Researcher: Our nanobody covers a largely helical surface of the FAD assembly factor SdhE, where hydrophobic side chains lie among charged ones.

The target is MSEELTLEERKVIYRARRGLKEIDVYFDPYVKNYYLTAPASEKALFAELVAQEDPDLLDWFMEVSEPPQVELKQLIQKLKHYVHG

The starting binder is QVQLVESGGSLVQPGGSLRLSCAASGRTSSIYTMGWFRQAPGKEREFVAAIMPRYGLTNYADSAKGRFTLSRDNTKNTVYLQMNSLKPDDTAVYYCAASSELYRGGDEDEYDYWGQGTQVTVSS

In silico complex, binder last:
Amino acid sequence: MSEELTLEERKVIYRARRGLKEIDVYFDPYVKNYYLTAPASEKALFAELVAQEDPDLLDWFMEVSEPPQVELKQLIQKLKHYVHG
Amino acid sequence: QVQLVESGGSLVQPGGSLRLSCAASGRTSSIYTMGWFRQAPGKEREFVAAIMPRYGLTNYADSAKGRFTLSRDNTKNTVYLQMNSLKPDDTAVYYCAASSELYRGGDEDEYDYWGQGTQVTVSS
Repeated sequence: MSEELTLEERKVIYRARRGLKEIDVYFDPYVKNYYLTAPASEKALFAELVAQEDPDLLDWFMEVSEPPQVELKQLIQKLKHYVHG
Repeated sequence: QVQLVESGGSLVQPGGSLRLSCAASGRTSSIYTMGWFRQAPGKEREFVAAIMPRYGLTNYADSAKGRFTLSRDNTKNTVYLQMNSLKPDDTAVYYCAASSELYRGGDEDEYDYWGQGTQVTVSS
């Protein structure tokens, strides 16, 4: 039996859908397969990532610039790994 | 304010090639997308292709796929439309457009700036 999502989890999942293929390709599998069972610290970090503006996210995923926090950079690399292997 | 200037329109035979250019000037840092629309006589203006120059990400209308290629030179704030295998149906005024949104689709309302157009004529 699956448990109900918390309010915070629902907000994060909703916000993670950007409508930009170049971001959604990474966010969608993470939300589907990994987010809900991730450690609390990683879930908090994903919430911070999702709170960023689309131009910043696109820059980071397309490697035009890097996020200012190493933890965000590491999470992005992890999301990319889930998609690319 | 952004200004867009198209160039490269010409008369060409079927099967020929042309390269159109669109140079942006003004507050170009505020735009994320540059694209091409075209309007043939008696028809509505239609989407051809768009690129996000910062990322090199493109979108092509079905009529353009395989024949037209977008590229950019970010040092000149310019995008190019290489048109190959031209057909009479490609005859139109080609308009450059730009958007301040992360958008590269075909909805004209999403594009904030427009050029004056350049005429392409494909004649047998």

What touches what?

Modeller: Numbering runs sequentially along each chain, not by an antibody scheme. The binder's CDR loops meet the target's Leu20 to Glu22 and a stretch from Asp54 to Val64. Every structure and outcome here is a prediction, with no measured affinity behind it. Each trial alters the parent, meaning the best binder so far.

Researcher: What about Leu57Ile with Arg104Lys? In CDR2, Leu57 rests on target Glu22 and Met62. In CDR3, Arg104 forms a salt bridge with Glu22 but lies near the target's positive Lys21.

Modeller: The pair is predicted to improve binding and becomes the parent. Ile57 keeps both contacts, while Lys104 has no steady partner. Binder Met52 now meets target Leu58, and binder Asn59 hydrogen-bonds to Lys21. Less charge repulsion may help, but neither swap can be credited alone.

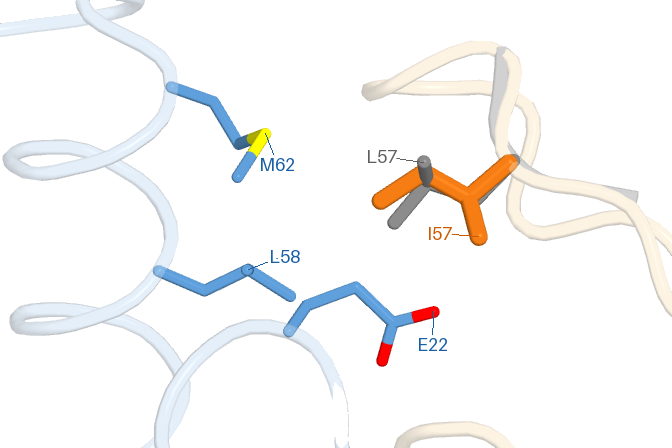
Leu57Ile, with the old side chain gray, the new one orange, and target Glu22, Leu58 and Met62 blue. These views use one predicted model apiece and draw its polar contacts as dashes; only those that persist from model to model count as bonds in the text.

Researcher: And Tyr55Lys? This CDR2 tyrosine lies against target Leu58, Asp59, Met62 and Val64, and hydrogen-bonds to Asp59.

Modeller: Predicted binding is far weaker, and no reliable pose emerges. Lysine could pair with Asp59, but probably cannot replace a ring on this hydrophobic patch.

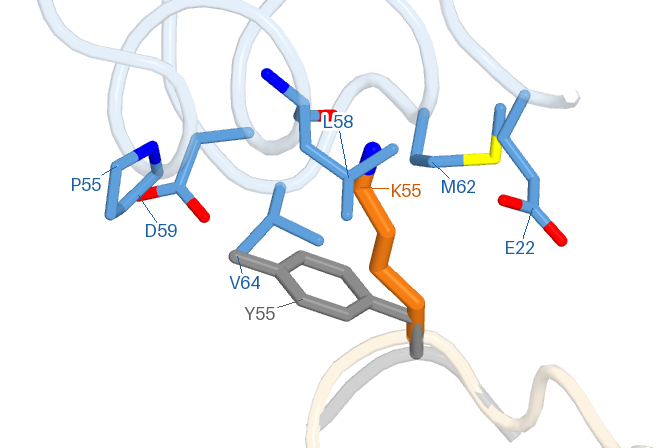
Tyr55Lys overlaid on the parent's pose, near target Leu58, Asp59 and Met62.

Researcher: How about Arg54His with Ile57Val? Arg54 in CDR2 forms a salt bridge with target Asp59, and Ile57 touches target Glu22 and Met62.

Modeller: That variant is predicted to bind much worse, and its placement is uncertain. Histidine is shorter and mostly neutral, and valine offers less packing surface, so either could contribute.

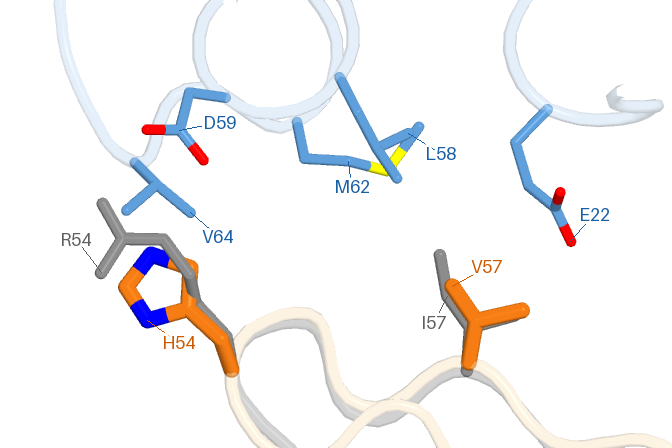
Arg54His and Ile57Val overlaid on the parent's pose, near target Glu22, Asp59 and Met62.

Researcher: What does Leu102Ile do? In the starting design, this CDR3 leucine nestles against target Leu20, Asp54, Pro55 and Leu58.

Modeller: It is expected to reduce affinity. Ile102 touches all of those but Asp54. Binder Lys104 gains a salt bridge to target Glu22, but the binder's Met52 and Asn59 contacts go. Branching nearer the backbone may fit less well.

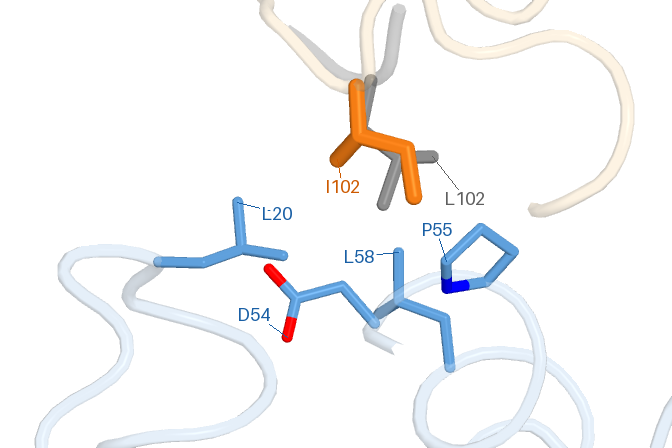
Leu102Ile beside target Leu20, Asp54, Pro55 and Leu58.

Researcher: Take Pro53Val with Tyr55Phe. Pro53 has no steady target contact, while Tyr55 covers the hydrophobic patch and bonds to target Asp59.

Modeller: The modelled interaction gets much weaker. The binder docks differently, with Phe55 on target Leu5, Ile13, Val31 and Leu36, and Val53 still without a partner. Losing either the hydroxyl or proline's rigidity could be responsible.

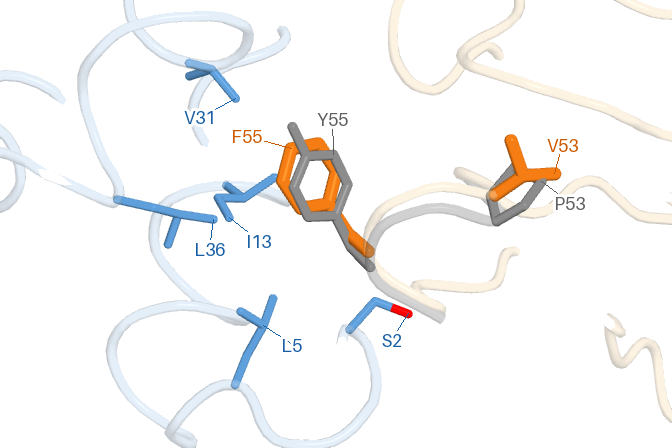
Tyr55Phe and Pro53Val, with the old binder overlaid on the new pose, near target Leu5, Ile13, Val31 and Leu36.

Researcher: And Tyr55Arg, replacing the ring beside target Asp59 and Met62?

Modeller: It is predicted to impair binding severely, with no dependable pose. As with lysine, a flexible, positive side chain seems a poor match, despite the nearby acid.

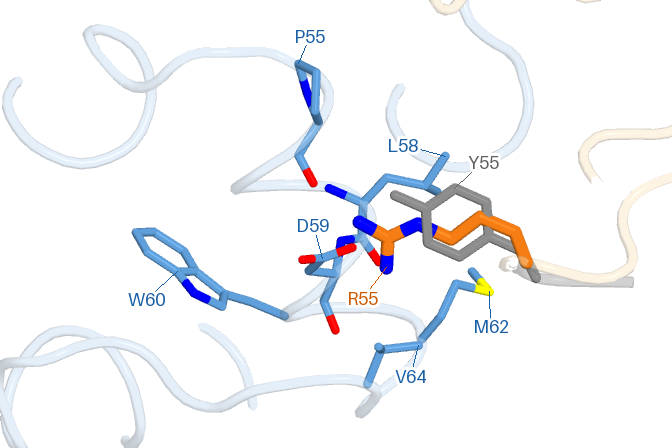
Tyr55Arg overlaid on the parent's pose, near target Leu58, Asp59 and Met62.

Researcher: What about Tyr55Trp, at that same contact with target Leu58, Asp59, Met62 and Val64?

Modeller: Predicted binding is stronger, so this becomes the parent. Trp55 trades target Val64 for Pro55, retaining Leu58, Met62 and the Asp59 hydrogen bond. The backbone of binder Thr58 gains a hydrogen bond to target Lys21, while binder Met52 loses its contact. The indole probably suits the site by offering a broader hydrophobic face while still donating a hydrogen bond.

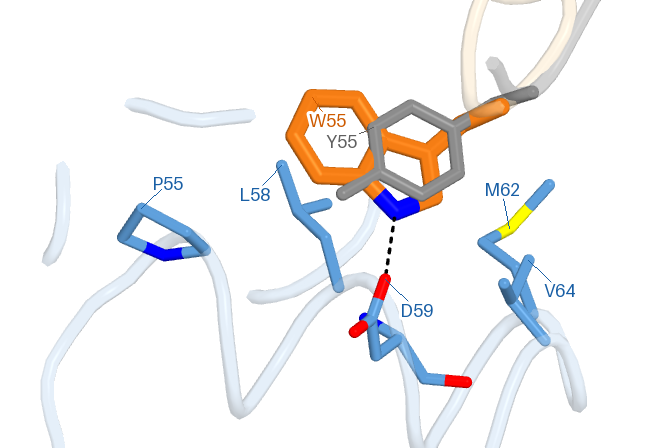
Tyr55Trp beside target Pro55, Leu58, Asp59, Met62 and Val64.

Researcher: Consider Arg54Asn with Trp55Met. Both old residues bond to target Asp59, and Trp55 also covers target Pro55, Leu58 and Met62.

Modeller: Together they are expected to reduce affinity sharply, and the pose is unresolved. Removing the charge and the indole at once probably leaves Asp59 poorly partnered.

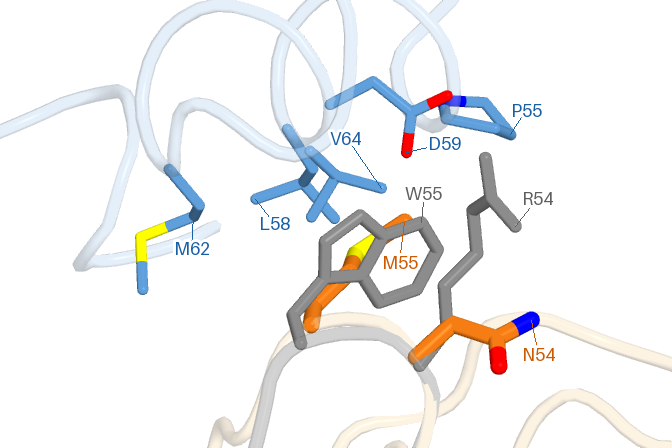
Arg54Asn and Trp55Met overlaid on the parent's pose, near target Leu58, Asp59 and Met62.

Researcher: And Leu102Ser? In this parent, Leu102 touches target Asp54, Pro55 and Leu58.

Modeller: The variant is predicted to bind far worse. Ser102 only grazes Asp54 and Pro55. Binder Ile57 picks up Leu58, but binder Thr58 loses its hydrogen bond. A small polar residue likely leaves this spot underfilled.

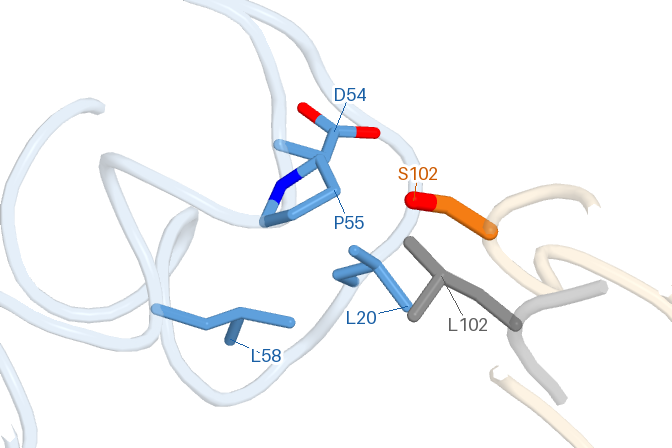
Leu102Ser beside target Leu20, Asp54, Pro55 and Leu58.

Researcher: What happens with Asn59Glu? This CDR2 asparagine hydrogen-bonds to target Lys21.

Modeller: Predicted binding is about the same, and the parent stays. Glu59 makes a salt bridge with Lys21 but approaches the target's negative Glu22, and binder Thr58 loses its hydrogen bond. Gains and costs may cancel.

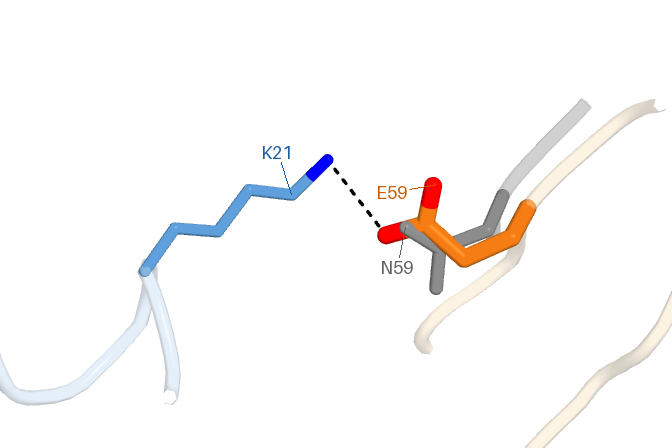
Asn59Glu beside target Lys21.

Researcher: How about Tyr32Leu with Arg54Phe? Tyr32 in CDR1 leans on target Pro55, and Arg54 pairs with target Asp59.

Modeller: The modelled interaction gets far weaker, without a convincing pose. Phenylalanine cannot form a salt bridge, and leucine lacks a flat ring to lay against proline. Their effects cannot be separated.

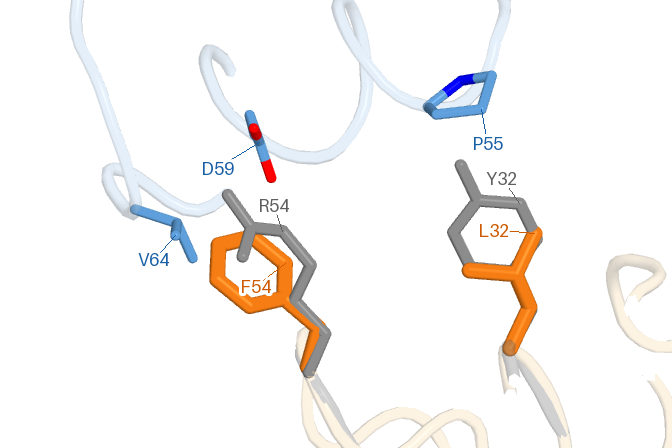
Tyr32Leu and Arg54Phe overlaid on the parent's pose, near target Pro55, Asp59 and Val64.

Researcher: Take Trp55Tyr with Leu102Tyr. Both old side chains touch target Pro55 and Leu58.

Modeller: These are predicted to impair binding greatly, and no clear pose results. Tyrosine at 55 supported a pose earlier, so suspicion falls more on 102, though this pair cannot settle it.

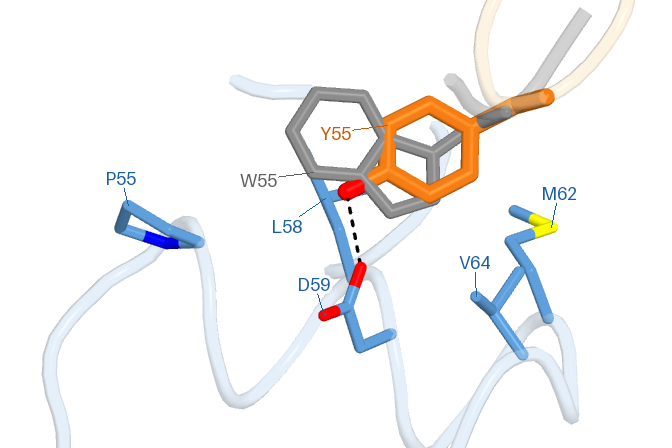
Trp55Tyr beside target Pro55, Leu58, Asp59, Met62 and Val64.

Researcher: And Arg54Tyr alone, at the salt bridge to target Asp59?

Modeller: Predicted binding is much weaker, and the binder has no trustworthy placement. This isolates position 54, suggesting that a neutral ring, even with a hydroxyl, cannot replace arginine's charged tip.

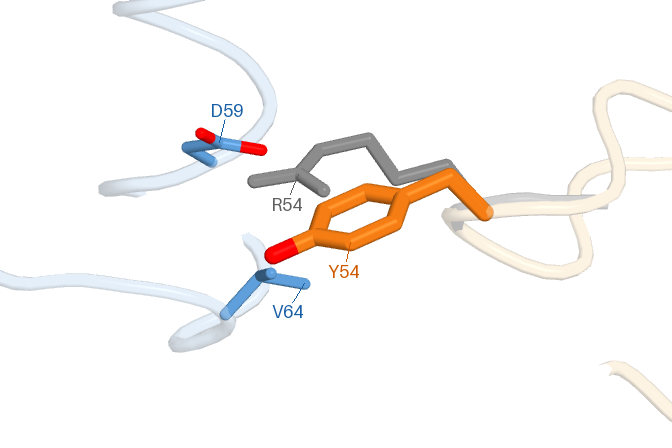
Arg54Tyr overlaid on the parent's pose, near target Asp59 and Val64.

Researcher: What about Leu102Tyr alone, where leucine meets target Asp54, Pro55 and Leu58?

Modeller: It is expected to reduce affinity substantially. Tyr102 retains only Pro55, and binder Tyr32 and Thr58 lose their contacts. The ring is probably too bulky here.

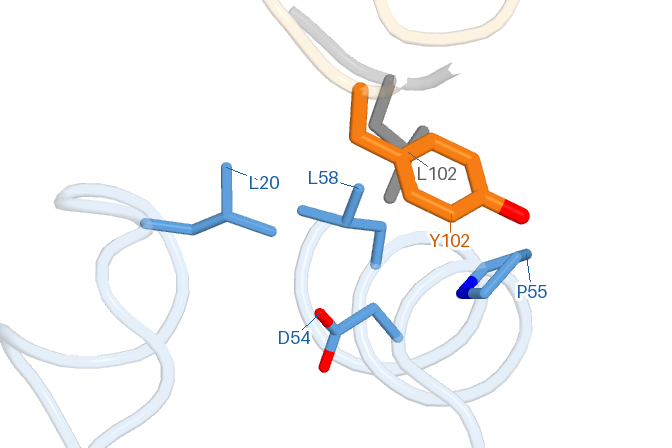
Leu102Tyr beside target Leu20, Asp54, Pro55 and Leu58.

Researcher: Consider Tyr32Trp with Arg54Lys, whose old residues engage target Pro55 and Asp59 respectively.

Modeller: This binder is predicted to bind far worse, with its pose in doubt. Lysine keeps the charge but may lack arginine's reach and hydrogen-bond geometry. Alternatively, tryptophan may crowd Pro55.

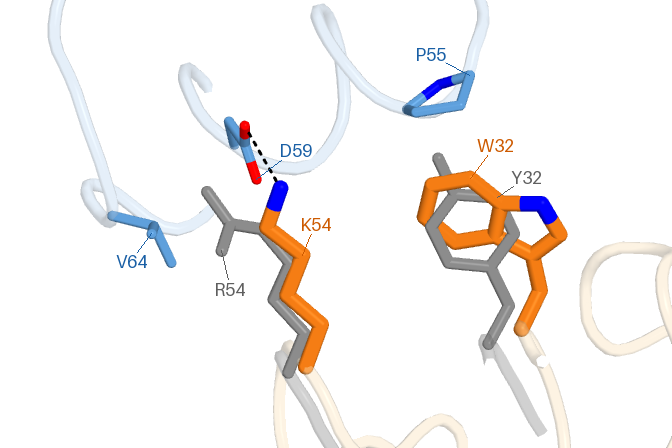
Tyr32Trp and Arg54Lys beside target Pro55, Asp59 and Val64.

Researcher: And Ile57Tyr with Leu102Val? Ile57 touches target Glu22 and Met62, and Leu102 touches target Asp54, Pro55 and Leu58.

Modeller: The modelled interaction gets much weaker. Tyr57 keeps both partners, while Val102 touches only target Leu20 and Pro55. Valine may be too short to reach Leu58, although the tyrosine could also contribute.

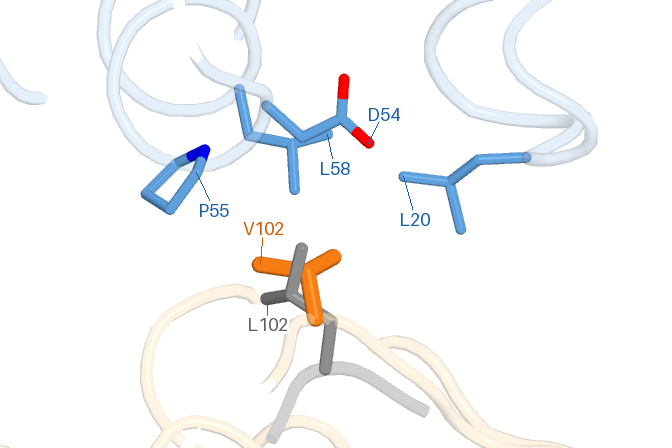
Leu102Val beside target Leu20, Asp54, Pro55 and Leu58.

Researcher: What about Arg54Ser with Leu102Ser? Arg54 pairs with target Asp59, and Leu102 sits against target Asp54, Pro55 and Leu58.

Modeller: Predicted binding is far weaker, and no pose is well supported. Ser102 was already costly alone, and losing the salt bridge probably compounds that.

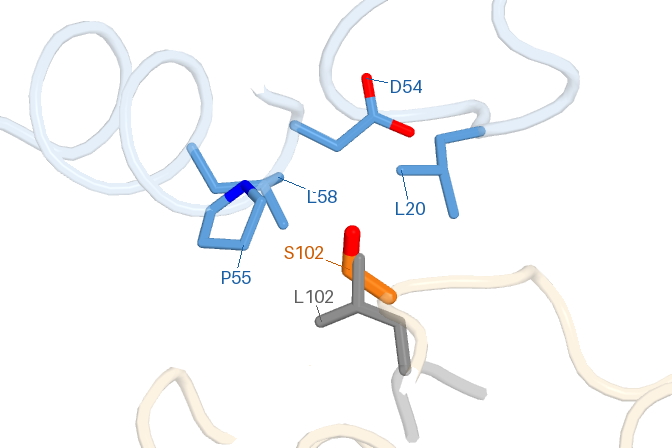
Leu102Ser beside target Leu20, Asp54, Pro55 and Leu58.

Researcher: Which design comes out best?

Modeller: The one carrying Tyr55Trp, Leu57Ile and Arg104Lys. It is predicted to bind far better than the start, with moderate confidence in its interface.

Its sequence is QVQLVESGGSLVQPGGSLRLSCAASGRTSSIYTMGWFRQAPGKEREFVAAIMPRWGITNYADSAKGRFTLSRDNTKNTVYLQMNSLKPDDTAVYYCAASSELYKGGDEDEYDYWGQGTQVTVSS

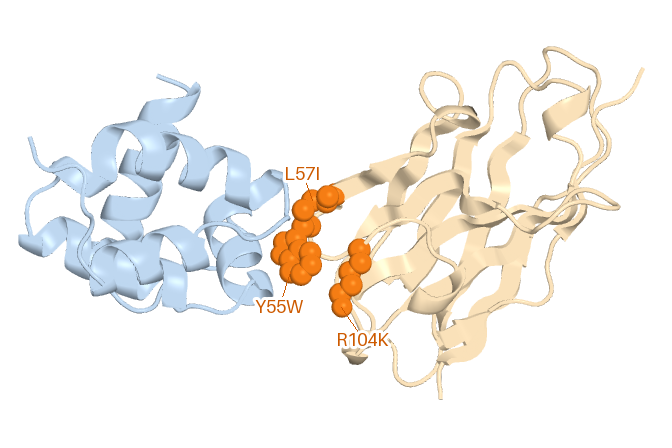
The final complex, with the target pale blue, the binder pale orange and the changed side chains as orange spheres.

Researcher: So what does this target want from a binder?

Modeller: The predictions favor a hydrogen-bonding aromatic at binder position 55, preferably tryptophan, covering target Pro55, Leu58 and Met62 and bonding to Asp59. They favor arginine at 54 for the salt bridge to that aspartate, though only one replacement was tried alone. At 102 they favor leucine, which fits against target Asp54, Pro55 and Leu58.

Around that core, binder Tyr32 rests on target Pro55 and binder Ile57 on target Glu22 and Met62, though neither was varied alone. Target Lys21 bonds to the binder's Thr58 backbone and Asn59, where glutamate does about as well.

The predictions argue against positive side chains at 55, giving up arginine at 54, and small polar, beta-branched or aromatic residues at 102.